# Reviewing a nanobody interface with Theileria parva TCTP

The target was the translationally-controlled tumor protein (TCTP) homolog from Theileria parva, and the binder was a nanobody. Every structure and outcome described here was computed, and none was measured.

Target sequence: MKVYKDLYSNDEVCSDAYDHHDPFDNADLSSVAFEVKTSKVPKGEEDYGIGYNDEEGADQMNVDPNVEMVVDVVDKFGLQSLSLTKKDYSSYIRKYIQRLVATLQEKNPERVEPFKTTVSDFVKHVLANFEDFEFYVGESLDYEAGLVYAYYKGEEVSPRLVFLKDGLVEERY

Starting nanobody: ELQLVESGGGLVQAGGSLTVSCAASGRTIINFLMGWSRQAPGKERELVAGITYTGITAYADSVKGRFTISRDNAKNTLYLQMNSLKPEDTAMYYCAAVDYSKTTRMAVADFDYWGQGTQVTVSG

The two are predicted to dock like this:
């Protein structure tokens, strides 16, 4: 199993248990980001899907209406909700991208120009649709580390989460 | 030295509301990251809400939408408004602070200054 850790905070924020999709259904952005579809699940129990049942029966597996439902990725990785204005985000993302570029120039300089070109379009999309986004950070609440971008696709009841790839490090367990 | 004193705790019925306050003295809080943590019997202390010196707020998923952290730098005071309280919110609530120049993190381990706590008990 591979875990994705924030490059700067070292917080675990996702894993390879969740399929990657093109961010915002835009393959042009896939070089800098990936998207994860989340689900609402009972708090603390991953195999609750065994109880899912189409059958009509007196002992239906939905008889526990008091079970708290949570977003699976948010709960599993302890992601913390962060509230920021468009102005806060603009200031944050400028600094964050400058920090990523500095890291890339040191560790992988050939990545710098492709990253800068495409991440600009990613940021433009977020700013143009800012009111549609909610933001998270990792469990340590490092407000200068990478954000997790949340939005609702169509009429889905659980959010899509988008991660900037260059702000993550893979670690095998 | 910065000193933090919480107040406003008490007994409240499930579904009720309560505001707890944290009065700071000795230093202004203007350059501090601030937070509220809680500790229930037999559990580890957990962060409930944080607020940066610029006013960016953060919440644990378990309280998002129910709790609101705020700060008033002129009164040197931190607040936590708690709505739709549940029995599982019963805990000792602690105010915490750290200078922004020391860290960008608001996890429990990163705070330097702590109050003595105020008890919130939710019955019902």
């Amino acid at each position: 199993m591979k875990v994705y850790k924030d490059l700067y905070s070292n917080d675990e924020v996702c894993s390879d248990a969740y399929d990657h999709h093109d961010p915002f259904d835009n393959a042009d952005l896939s070089s800098v980001a990936f998207e994860v579809k989340t689900s609402k699940v009972p708090k603390g129990e991953e195999d609750y899907g065994i109880g899912y049942n189409d059958e009509e029966g007196a002992d239906q597996m939905n008889v526990d209406p008091n079970v708290e439902m949570v977003v699976d990725v948010v709960d599993k990785f302890g992601l913390q909700s962060l509230s920021l204005t468009k102005k806060d985000y603009s200031s944050y993302i400028r600094k964050y991208i400058q920090r990523l570029v500095a890291t890339l120039q040191e560790k992988n300089p050939e990545r710098v120009e492709p990253f800068k070109t495409t991440v600009s379009d990613f940021v433009k999309h977020v700013l143009a649709n800012f009111e549609d986004f909610e933001f998270y950070v990792g469990e340590s609440l490092d407000y200068e580390a990478g954000l997790v971008y949340a939005y609702y696709k169509g009429e889905e009841v659980s959010p899509r989460l988008v991660f900037l790839k260059d702000g993550l490090v893979e670690e095998r367990y | 030295e910065l000193q933090l004193v919480e107040s406003g705790g008490g007994l409240v019925q499930a579904g009720g509301s309560l505001t707890v306050s944290c009065a700071a003295s000795g230093r202004t809080i203007i350059n501090f990251l601030m937070g509220w943590s809680r500790q229930a019997p037999g559990k580890e202390r957990e962060l409930v809400a944080g607020i940066t010196y610029t006013g960016i707020t953060a919440y644990a998923d378990s309280v998002k939408g129910r709790f609101t952290i705020s700060r008033d730098n002129a009164k040197n005071t931190l607040y936590l408004q708690m709505n739709s309280l549940k029995p599982e919110d019963t805990a000792m609530y602690y105010c915490a602070a750290v200078d922004y120049s020391k860290t960008t993190r608001m996890a429990v381990a990163d705070f330097d200054y702590w109050g003595q706590g105020t008890q919130v008990t939710v019955s019902g």

Residues are numbered sequentially along each chain, without an antibody numbering scheme.

The starting design sat across two patches of the target. In CDR3, binder residues T104, R105 and M106 followed the target loop from S140 to E144. Binder L33 and T52 also rested against that loop's Y143, and binder A58 against its L141.

At the second patch, CDR2 residues T57 and Y59 made backbone hydrogen bonds to target strand residues S83 and S81, while binder I56 lay against target L82 and D88. Framework residue K64 hydrogen-bonded to target S81 and formed a salt bridge with target E134.

Each design was built from, and compared with, the best one so far, called the reference.

## CDR3 and the target loop

The first design combined T57S and T104M. Binder T57 had bonded to the backbone of target S83, while T104 had hydrogen-bonded to target D142, paired backbones with Y143 and touched E144. Modelled with the target, this variant seemed a far weaker binder. It could not be placed reliably, and the effects of the two substitutions could not be separated.

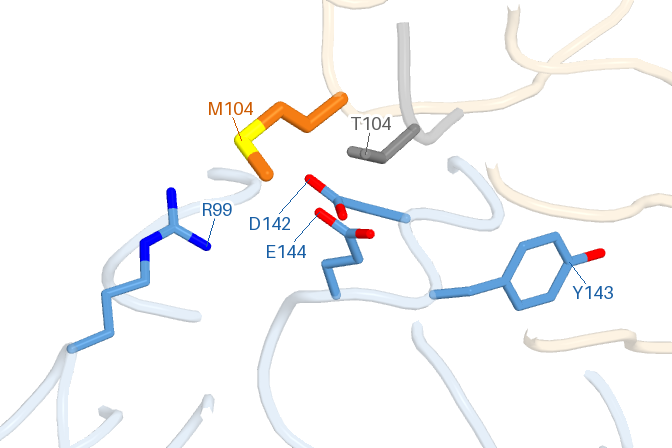
T104M near target R99, D142, Y143 and E144, with the old side chain gray, the new one orange and target residues blue. These views use one predicted model apiece and draw its polar contacts as dashes; the discussion ignores those that don't recur across predictions.

The next design paired T104S, at the same contact with target D142 to E144, with M106L, where methionine had met target L141 through packing and a backbone hydrogen bond. Binding was expected to be stronger than the reference's, and both substitutions were carried forward. Each new residue kept its predecessor's contacts. Serine retains a hydroxyl and leucine is a less flexible hydrophobe, so either may have refined the fit.

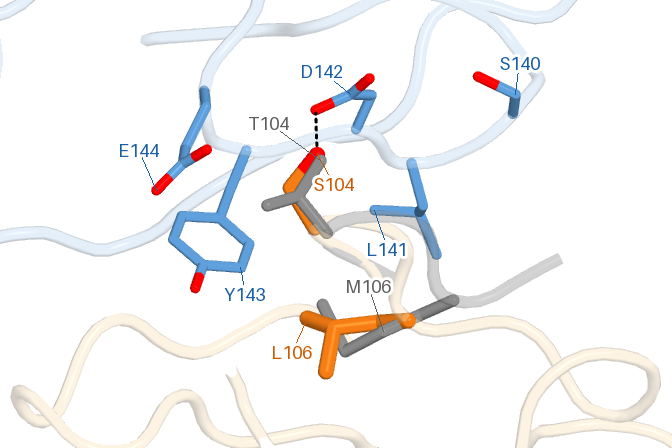
T104S and M106L beside target residues S140 to E144.

R105K changed a binder arginine that, in the new reference, lay against target D142. Predicted affinity dropped sharply. The lysine touched target S140 and D142, but binder I56 lost a contact with target L84, and binder A58 lost L141. The charge was unchanged, so a shift in how the nanobody sat may have contributed.

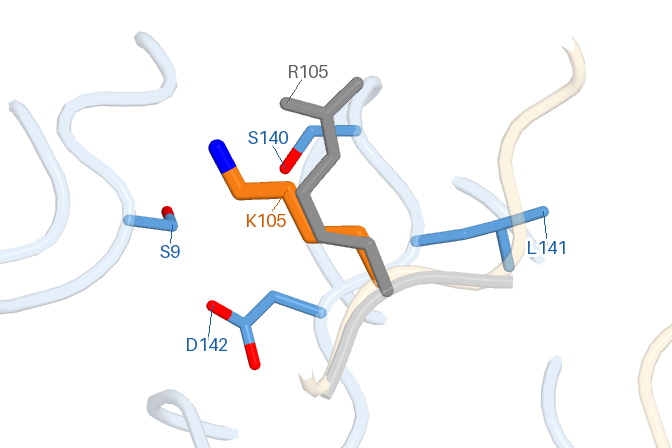
R105K with target S9, S140, L141 and D142.

R105Q replaced the same arginine beside target D142 with a neutral amide. In the model, this variant appeared to bind much more weakly. No dependable pose emerged, possibly because a positive charge is useful next to the acidic D142.

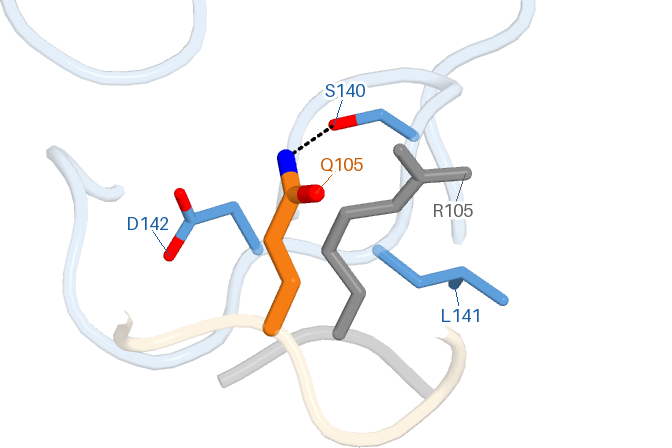
R105Q with target S140, L141 and D142.

R105N put a shorter amide at that D142 contact. Expected binding was far below the reference's. The placement was again uncertain, which suggested that polarity alone could not stand in for a long, basic side chain.

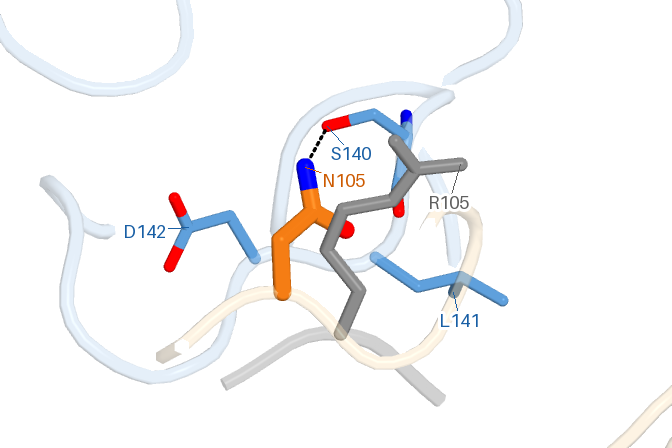
R105N alongside target residues S140 to D142.

S104M replaced the binder serine that hydrogen-bonded to target D142 and Y143 and touched E144. Computed affinity fell steeply, and the complex had no trustworthy arrangement. Methionine was therefore unfavorable here on its own, plausibly because it added bulk and removed the hydroxyl.

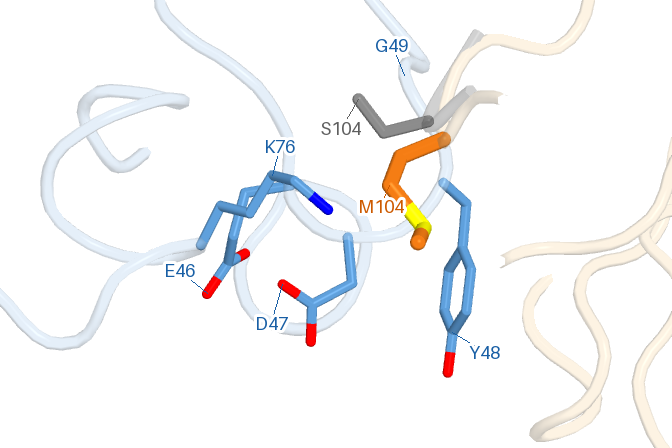
S104M, with the old binder overlaid on the new pose, near target E46, D47, Y48, G49 and K76.

S104R and R105F together altered both binder residues that contacted target D142. The modelled variant looked a much weaker binder. Its contacts could not be assigned with confidence, and either crowding at 104 or the lost charge at 105 could have been responsible.

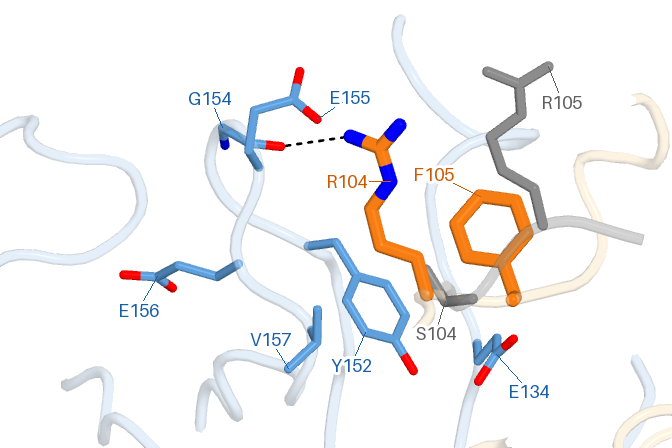
S104R and R105F, with the old binder overlaid on the new pose, near target E134, Y152 and G154 to V157.

R105L exchanged the arginine at target D142 for an aliphatic side chain. Binding was expected to be far weaker than the reference's. The pose was unresolved, as it had been with every uncharged replacement here, again pointing to a role for charge.

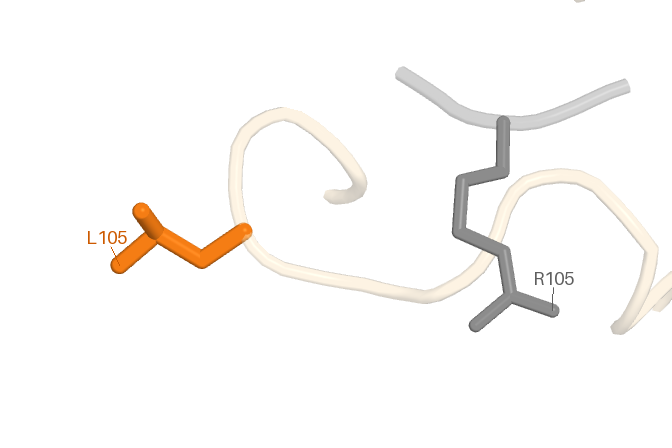
R105L, with the old binder overlaid on the new pose and no target residue near enough to draw.

## CDR2 and CDR3 across the strand and loop

T57L and S104Y changed the binder residues that paired with the backbones of target S83 and Y143, respectively. Predicted affinity moved far downward, with no reliable pose. A ring at 104 may have been too large, although a cost from leucine at 57 could not be excluded.

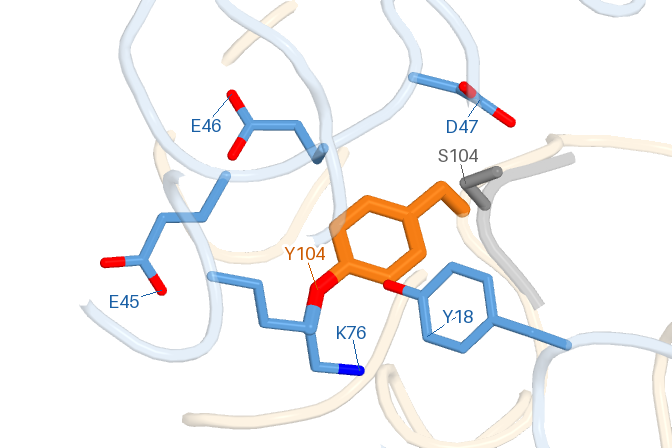
S104Y, with the old binder overlaid on the new pose, near target Y18, E45, E46, D47 and K76.

L106I swapped the leucine lying against target L141 for its isomer. In the modelled complex, it seemed a far poorer binder, and its position was uncertain. Isoleucine branches closer to the main chain than leucine does, and methionine is unbranched, so that early branch may have disturbed the backbone hydrogen bond to L141.

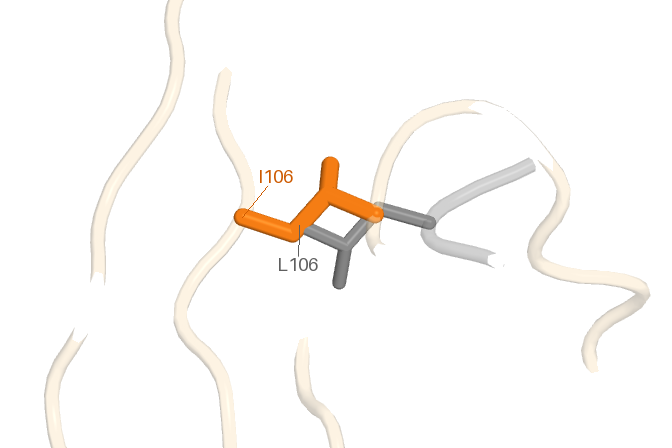
L106I, with the old binder overlaid on the new pose and no target residue within drawing range.

I56L made the opposite exchange in CDR2, where isoleucine had nestled against target L82, L84 and D88. Expected binding was much weaker than the reference's. There were no dependable new contacts to inspect, but the result suggested that this patch responds to shape as well as hydrophobicity.

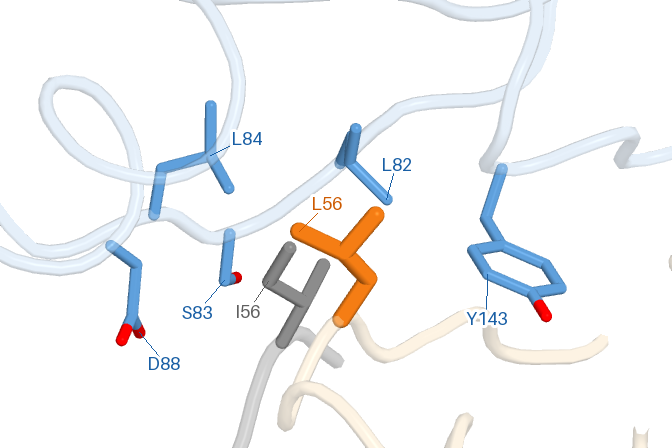
I56L with target L82, S83, L84, D88 and Y143.

T57K and R105K placed lysines at the backbone contact with target S83 and the packing contact with target D142. Predicted affinity rose, and this design became the reference. Binder K57 kept the backbone bond, K105 touched target S140 and D142, and A58 lost its contact with target L141. Since R105K alone had fared badly, T57K made the difference in that background, though its contacts did not explain how.

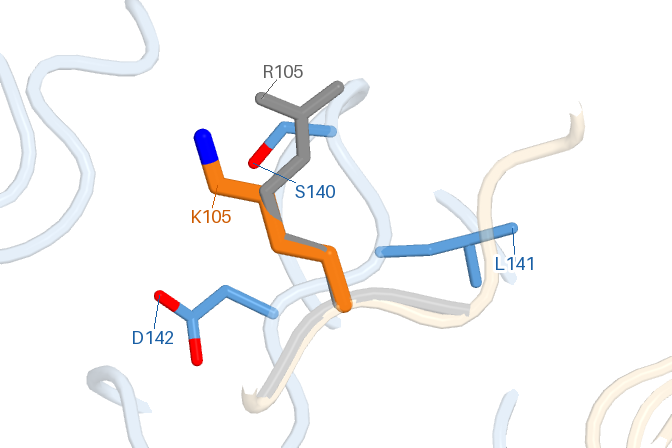
R105K beside target S140, L141 and D142.

## CDR1 and target Y143

L33N replaced a CDR1 leucine that had leaned on target Y143. Modelled in complex, the variant appeared to be a stronger binder, and it became the reference. N33 kept the packing and added a hydrogen bond to Y143, while binder L106 gained contact with the same tyrosine. Tyrosine offers polar groups as well as a ring, and the amide probably made better use of that combination.

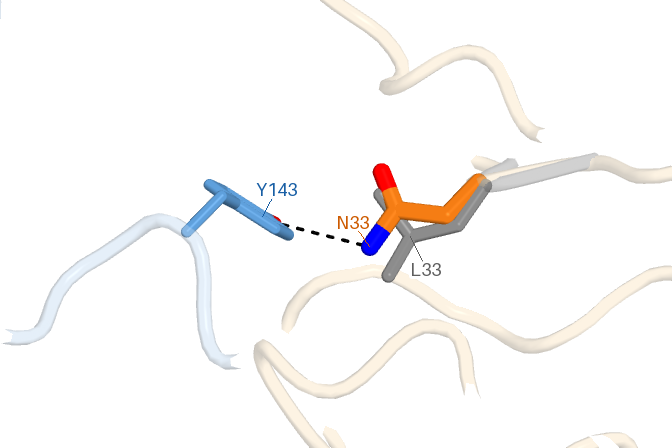
L33N next to target Y143.

## The edge of the CDR3 contact

A107G removed the methyl group from a binder alanine that only grazed target S140 and L141. Binding was expected to be slightly stronger than the reference's, and the substitution was kept. Glycine remained just as peripheral, so the contacts did not account for the gain. Extra backbone freedom beside L106 was one possible cause.

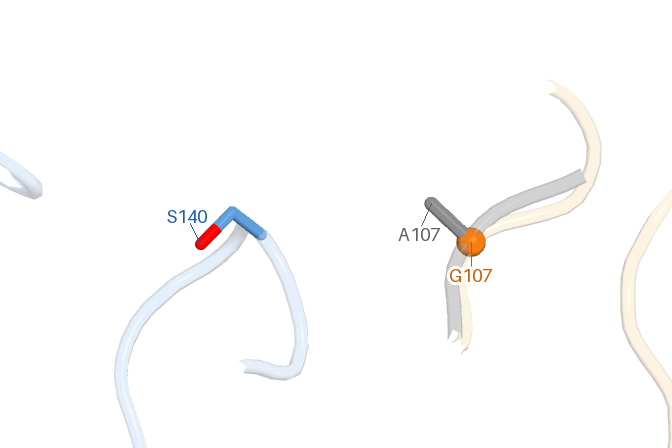
A107G near target S140.

## What the target wants from a binder

The best design overall carried L33N, T57K, T104S, R105K, M106L and A107G. It was predicted to bind far better than the starting nanobody, with a confidently modelled interface.

Final nanobody: ELQLVESGGGLVQAGGSLTVSCAASGRTIINFNMGWSRQAPGKERELVAGITYTGIKAYADSVKGRFTISRDNAKNTLYLQMNSLKPEDTAMYYCAAVDYSKTSKLGVADFDYWGQGTQVTVSG

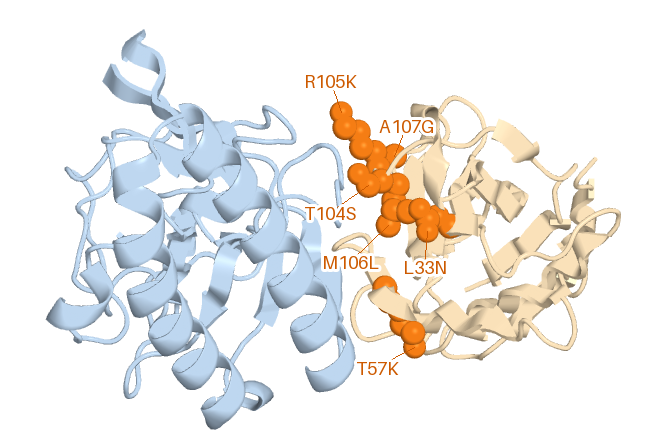
The whole final complex, with the target pale blue, the binder pale orange and side chains that differ from the start as orange spheres.

Along the target's S140 to E144 loop, the predictions favored backbone pairing through binder positions 104 and 106. They preferred a small hydroxyl side chain at 104, a basic one at 105 and leucine at 106, with methionine also accommodated at 106 and glycine marginally helpful at 107. Target Y143 was a focal point, contacted by binder T52, S104, L106 and a hydrogen-bonding asparagine at 33.

At the target strand, the favored arrangement had isoleucine at binder position 56, a backbone bond from 57 to target S83, and binder K64 reaching target S81. Lysine at 105 was favored only alongside lysine at 57, so those two are best kept together.

The predictions argued against bulky residues at 104, uncharged residues at 105, isoleucine at 106 and leucine at 56. On this surface, even an exchange between isomers could carry a large predicted cost.